The target is the DUF4219 domain-containing protein of Peronospora matthiolae.

Target sequence: MSPKNDSGFKVEPFDGSNYGLWSYKMKMYLMSKGLWGAIAGDETTSAAKEQQAHAAIVLNLRDSQLMHVIDSATAREAWGRLARFHHSHDMANRLC

Starting antibody Fv, with heavy (H:) and light (L:) chains each numbered sequentially: VH: QVQLVQSGAEVKKPGSSVKVSCKSSGGSISKRAFSWVRQAPGQGLDWMGGIDLVYDTIAYAQKFQGRVTISADIFSNTAYMELNSLTSEDTAVYFCARLRRNNTIPAMAVWGQGTTVTVSS VL: QSALTQPPAVSGTPGQRVTISCSGSDSNIGDMYVNWYQQFPGTAPKLLIYSNNKRPSVVPDRFSGSKSGTSASLAISGLQSEDEAEYYCAAWDIYLQEAVFGGGTQLTVL

Predicted complex (target, then binder):
């Protein structure tokens, strides 16, 4: 089964594995929707696009990952929390 | 025209705390974001943390986590930074800065004059 | 050590074009916008460039910024003696969840 989103792009919901691949695909998805500016700090990002970016990230997370971002106020904060958690987790795994 | 006026210079003993104020004139802080940056003598700029009053978020640099508290009082139009457990390595000029826009990369557009904190016995 | 690397010093003569480099990583300059600050001795820093290449209205157009990959550059054309200052690049780092500065570059105008 290959469900499509409204743009024809697919990003499998993040379950905590393969963060590098998921984050790359998610970044490409946000760029394709004109939403990446909310993360990168583009000052022309409207409140509506900020909310869309935030929702797109959160709704692409399996329940196991939602706790990292559940009280994030912005898309950039949510993105950063996932990056920080999974970057630290990846570094610890590589050292073991 | 917005100005940020910081509290005056302080001399502190090791182990004590300092709380620096940053009062905004020419506009409410209620929809603004602020950063705190310090500069030790002859050294570069060191971001300590910041507060976003629209989203009620606070971020601290890892170097200062656990020792720094950033806050604001909308009624007095003042942002604050408190640093605990001071050592001589905390001797620096402490700056507050207002971001160009909230929820953007910290682009610190308006800066306070700086507050010199000297830590010596 | 600074998360962003700048040359400690650059120099030029009046009228020349100089550049100041800033090297970072994918987690900061690669993904995030870059800001530049100018600081004269004994004063607070001043925002010179934001969002990679945009100038506040009070900043002359001979200052320009650019970014490619994980590196950023500040260019100053028509160098003037008043440009002698310390220059810092800055960016948000996604992994650290904090703003990071370069170590600073002292520009001397000969």

All structures and binding outcomes here are computed predictions, and none has been measured.

What happens with H:R101P, given that this CDR-H3 arginine rests against target E43 and hydrogen-bonds to its backbone?

Predicted binding is essentially unchanged, so the starting design remains the current lead. Proline only grazes E43, which suggests that the arginine's hydrogen bond is dispensable.

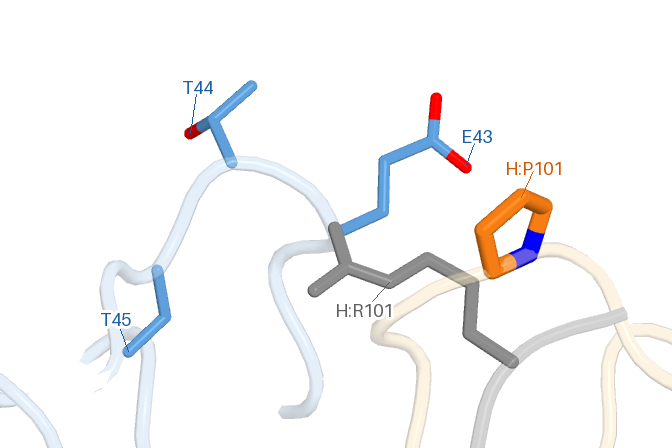
H:R101P is shown near target E43, T44 and T45, with the old side chain gray, the new one orange and the target blue. Only one of the repeated predictions is pictured each time, with dashes for its possible hydrogen bonds; the text follows the consensus of the predictions, so the two can differ.

H:I105 in CDR-H3 lies against target A40 and G41, while L:L96 in CDR-L3 brushes target R84. How does H:I105L with L:L96M fare?

The prediction holds level, and neither mutation is kept. H:L105 only skims target R76, and L:M96 makes a backbone hydrogen bond to R84. Elsewhere, H:N103 bonds to R76, and H:T104 and L:Y50 add contacts with E43. These may offset the lost packing.

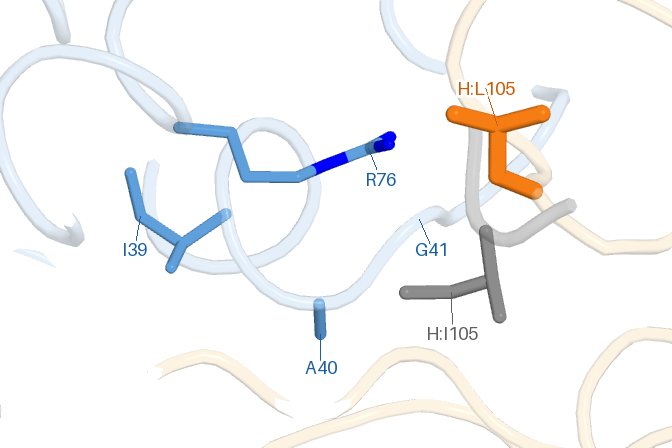
H:I105L is shown with target I39, A40, G41 and R76.

What does H:R100E do, where the CDR-H3 arginine forms a salt bridge with target E43?

It brings a large predicted loss, and the model cannot place the antibody reliably. The likely cause is that the salt bridge disappears, leaving a negative charge facing the acidic E43.

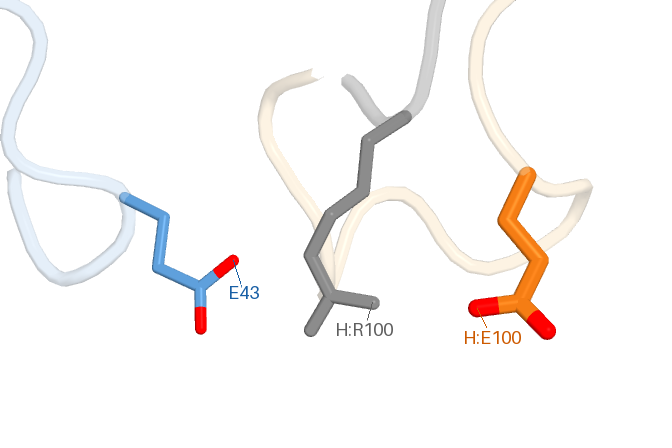
H:R100E is overlaid on the lead's pose beside target E43.

L:Y33 in CDR-L1 covers target A40, G41 and D42, hydrogen-bonding to D42 and, backbone to backbone, to A40. What follows from L:Y33D?

The predicted loss is large, with no dependable binding pose. Aspartate probably cannot cover this stretch as a broad ring does, and it brings negative charge close to D42.

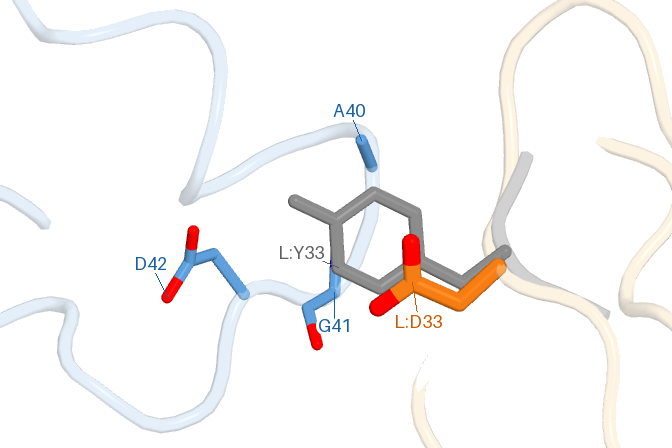
L:Y33D is overlaid on the lead's pose with target A40, G41 and D42.

How does H:T57F combine with H:I105A, when the CDR-H2 threonine lightly touches target A73 and E77 and the isoleucine meets A40 and G41?

Together they produce a large predicted loss and an uncertain pose. Phenylalanine might crowd the interface, or alanine might leave a gap, but this round cannot separate the two.

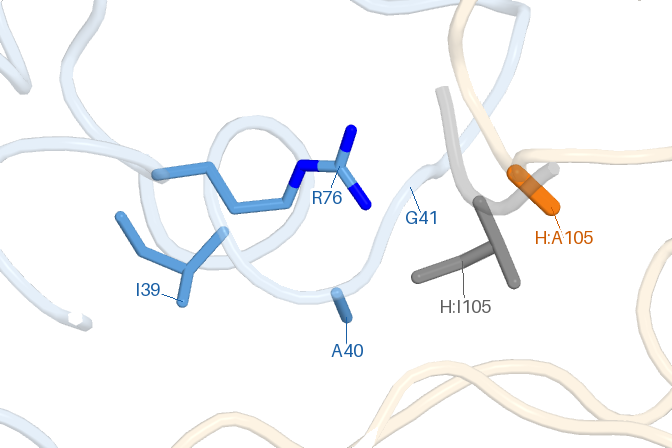
H:I105A is overlaid on the lead's pose near target I39, A40, G41 and R76.

H:P106 in CDR-H3 has no lasting contact with the target. What is the effect of H:P106V?

The result is a predicted gain, and this variant becomes the current lead. Valine makes no lasting contact either, but H:N103 gains a backbone hydrogen bond to target R76 and H:I105 leaves G41. Removing proline's backbone constraint may let the loop settle more favorably.

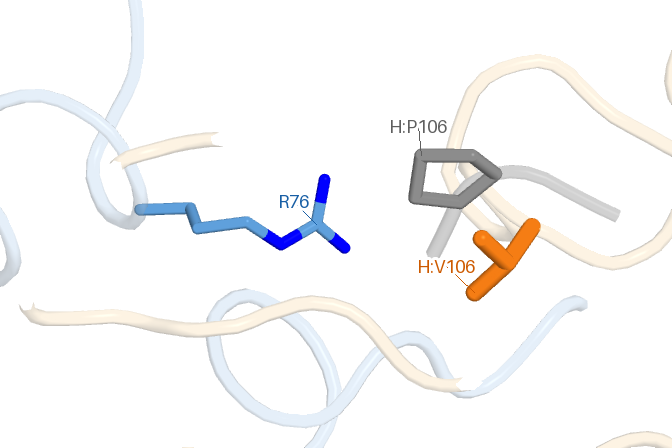
H:P106V is shown with target R76.

In the current lead, H:R101 still touches target E43 and bonds to its backbone. What comes of H:R101Y?

A predicted loss follows, so arginine stays. Tyrosine lies against E43 without the hydrogen bond. Proline gave up that bond at no evident cost in the starting design, so the bond alone is a poor explanation; the bulky ring may fit this spot badly.

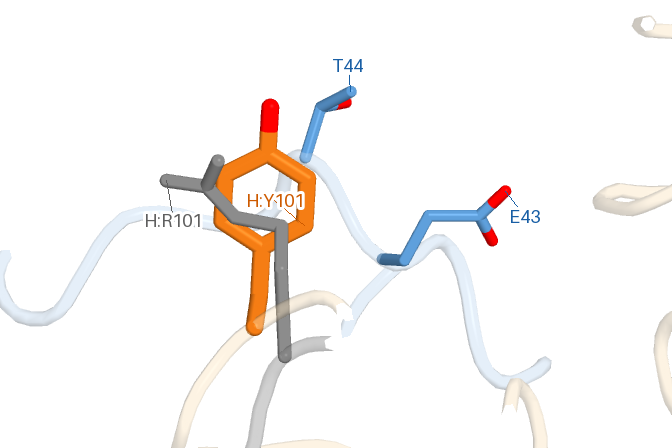
H:R101Y is shown with target E43 and T44.

What about L:Y33W with L:I94V, changing the tyrosine over target A40, G41 and D42 and the CDR-L3 isoleucine against target W79 and G80?

This pair gives a large predicted loss, and no trustworthy pose emerges. Tryptophan could be too large for the tyrosine's place, and valine could weaken the hydrophobic contact with W79. Either or both may be responsible.

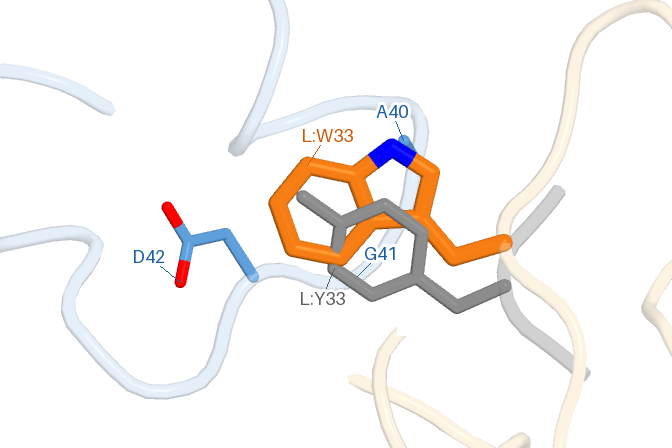
L:Y33W is shown with target A40, G41 and D42.

H:I105 now only grazes target R76, and the framework residue L:Y50 rests on target E43. Where do H:I105T and L:Y50V take the design?

They deliver a predicted gain, and both enter the current lead. H:T105 lightly touches G41, E43 and R76, while L:V50 keeps the packing on E43. H:Y55 gains contact with target A73, H:T104 makes a backbone hydrogen bond to R76, and L:S51 bonds to the backbone of E43. The smaller side chains may let the target's loop sit closer, though neither can be credited alone.

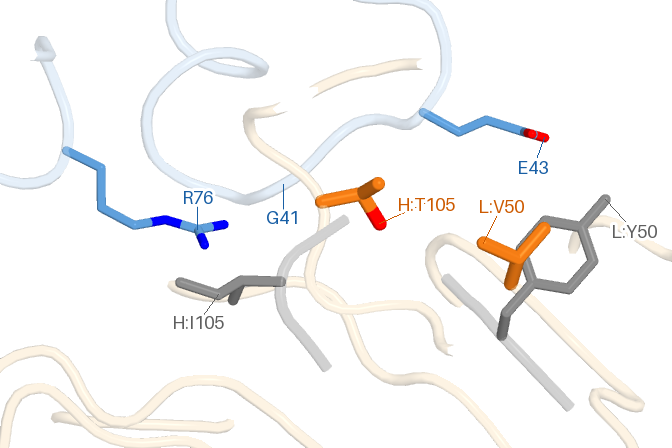
H:I105T and L:Y50V are shown with target G41, E43 and R76.

How do H:N102Q and L:Y33A perform, when the CDR-H3 asparagine bonds to the backbone of target T45 and the tyrosine covers A40, G41 and D42?

The model predicts a large loss and finds no convincing pose. Removing the ring is a plausible cause, as it was with L:Y33D, but the longer glutamine could also disturb the bond to T45.

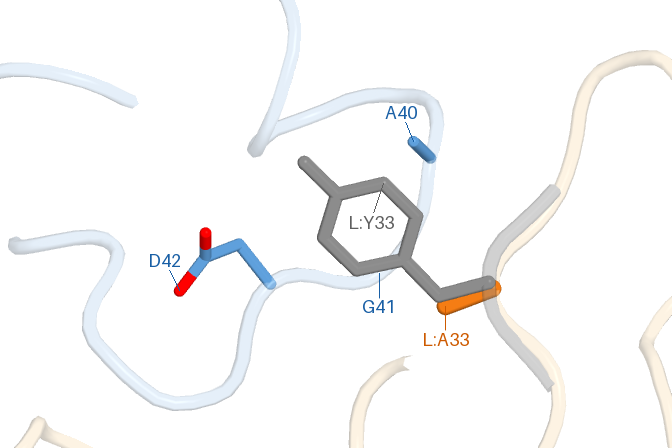
L:Y33A is overlaid on the lead's pose with target A40, G41 and D42.

H:L99 in CDR-H3 makes no consistent target contact. What does H:L99G change?

It earns a predicted gain and is carried into the current lead. Glycine has no consistent contact either, and the hydrogen bonds from H:T104 to target R76 and from L:S51 to target E43 disappear. The contacts do not explain the gain, although extra room or flexibility at the loop's base might.

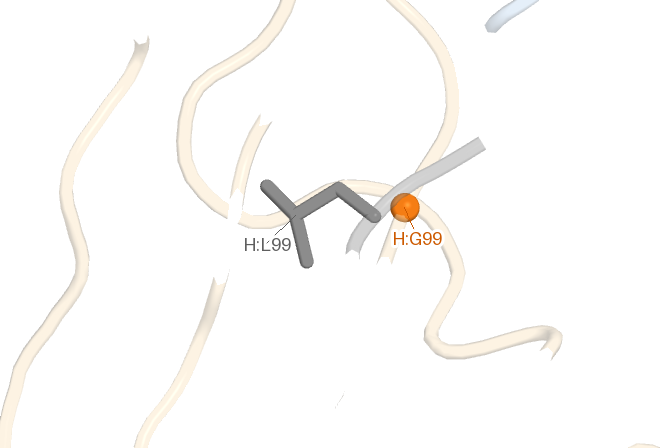
H:L99G is shown with no target residue close enough to draw.

What results from H:Y55M with L:Y33D, replacing the CDR-H2 tyrosine against target E50 and T74 and the tyrosine over A40, G41 and D42?

A large predicted loss results, with the pose unresolved. L:Y33D did the same by itself, so this round says little about methionine at H:55.

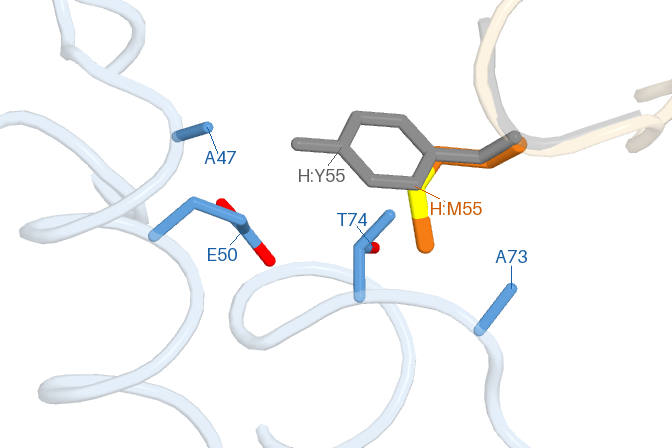
H:Y55M is overlaid on the lead's pose near target A47, E50, A73 and T74.

H:R100 forms a salt bridge with target E43. L:D31 in CDR-L1 forms another with target K27, and also meets target W36 through packing and a backbone hydrogen bond. How do H:R100N and L:D31M fare?

Predicted binding suffers a large loss. H:N100 hardly reaches E43, and L:M31 retains only the packing on W36, while L:Y95 gains a hydrogen bond to target H87. Losing both salt bridges is the likely reason, though their separate shares are unknown.

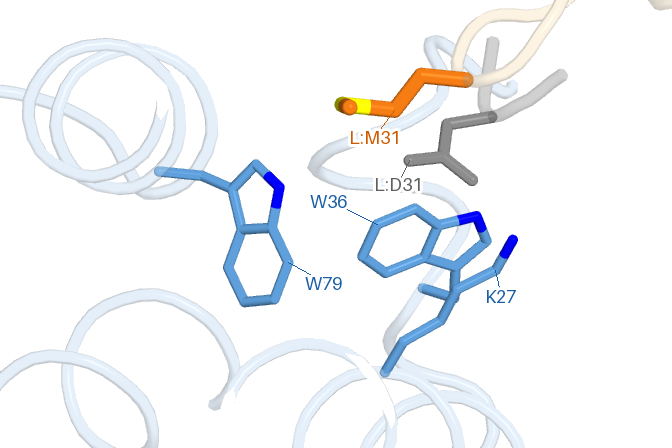
L:D31M is shown with target K27, W36 and W79.

What happens when L:Y33D, at the ring over target A40, G41 and D42, joins L:I94V, at the isoleucine now touching target W79, G80 and A83?

The predicted loss is large, and the antibody has no reliable placement. L:Y33D probably suffices to explain it, leaving the effect of valine at L:94 unsettled.

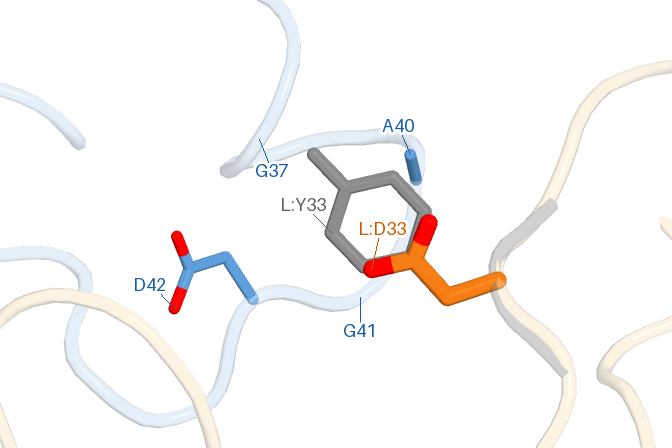
L:Y33D is overlaid on the lead's pose with target G37, A40, G41 and D42.

H:N102 now just brushes target T45, while L:D31 engages target K27 and W36. What is the outcome of H:N102S with L:D31F?

These mutations incur a large predicted loss. H:S102 has no stable contact, and L:F31 lies against W36 without the salt bridge or backbone hydrogen bond. As with methionine, hydrophobic packing seems unable to replace the aspartate's charge, though both substitutions came with a second mutation.

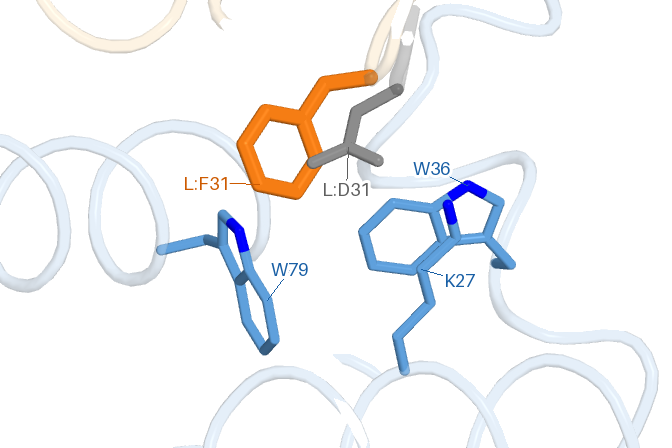
L:D31F is shown with target K27, W36 and W79.

What do H:N103S and L:Y95S do, given that the CDR-H3 asparagine now lacks a steady contact, while the CDR-L3 tyrosine rests on target H87 and makes a backbone hydrogen bond to R84?

The prediction shows a large loss. H:S103 picks up contact with target E43, and L:S95 keeps the bond to R84 but no longer packs against H87. The missing ring contact is a reasonable suspect, but an effect of H:N103S on its loop cannot be excluded.

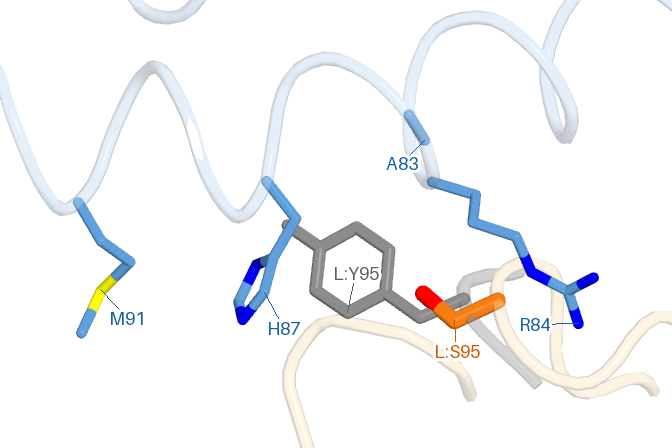
L:Y95S is shown with target A83, R84, H87 and M91.

L:Y33 covers target A40, G41 and D42 and shares a backbone hydrogen bond with A40. What does L:Y33F do?

Predicted binding stays about the same, and the current lead keeps its tyrosine. Phenylalanine loses contact with G41 but preserves the backbone bond and the packing on A40 and D42. This suggests that a ring of this size matters more than the hydroxyl.

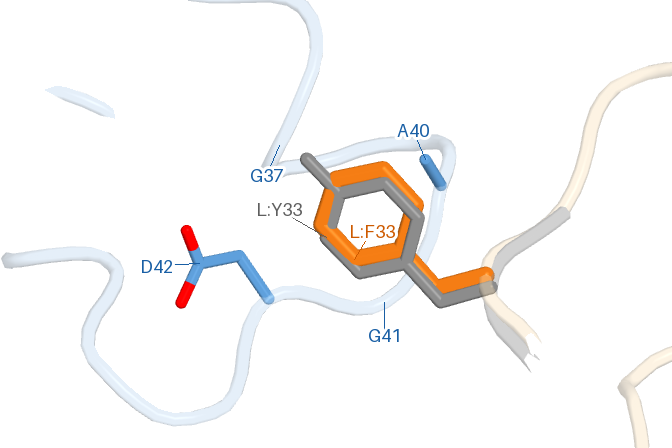
L:Y33F is shown with target G37, A40, G41 and D42.

The best design overall carries H:L99G, H:I105T, H:P106V and L:Y50V. It shows a large predicted gain over the start, with moderate confidence in its modelled interface.

Final sequence: VH: QVQLVQSGAEVKKPGSSVKVSCKSSGGSISKRAFSWVRQAPGQGLDWMGGIDLVYDTIAYAQKFQGRVTISADIFSNTAYMELNSLTSEDTAVYFCARGRRNNTTVAMAVWGQGTTVTVSS VL: QSALTQPPAVSGTPGQRVTISCSGSDSNIGDMYVNWYQQFPGTAPKLLIVSNNKRPSVVPDRFSGSKSGTSASLAISGLQSEDEAEYYCAAWDIYLQEAVFGGGTQLTVL

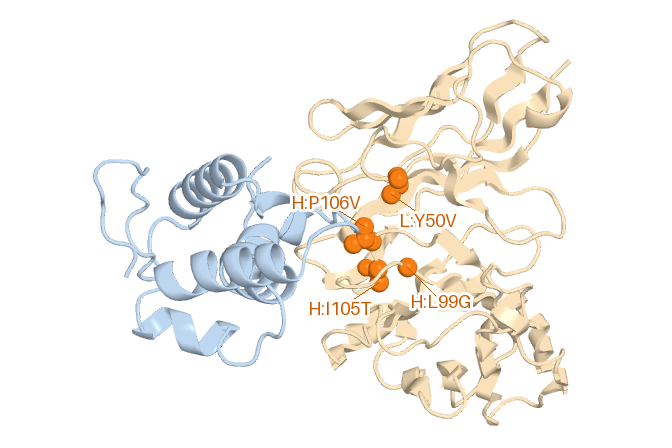
The final complex is shown with the target pale blue, the antibody pale orange and the side chains that differ from the start as orange spheres.

Against this target, the predictions favor arginine at H:100 opposite E43 and tyrosine or phenylalanine at L:33 over the A40 to D42 stretch. Negative charge is strongly disfavored at both positions. Paired mutations also point, less directly, to aspartate at L:31 for target K27 and a ring at L:95 for target H87, arguing against hydrophobic replacements at the former and serine at the latter.

The rest of the modelled interface sets H:Y55 against target E50 and T74, L:M32 against I39 and A40, L:V50 against E43, L:W92 against R76, and L:I94 against W79, G80 and A83. These aromatic and hydrophobic side chains appear to suit their places, though no round tests any of them alone.

Around those contacts, the predictions favor glycine at H:99, valine over proline at H:106, and the smaller pair H:T105 and L:V50, while disfavoring tyrosine at H:101. The favored designs keep their salt bridges and aromatic contacts while adjusting CDR-H3 residues that make little or no contact with the target.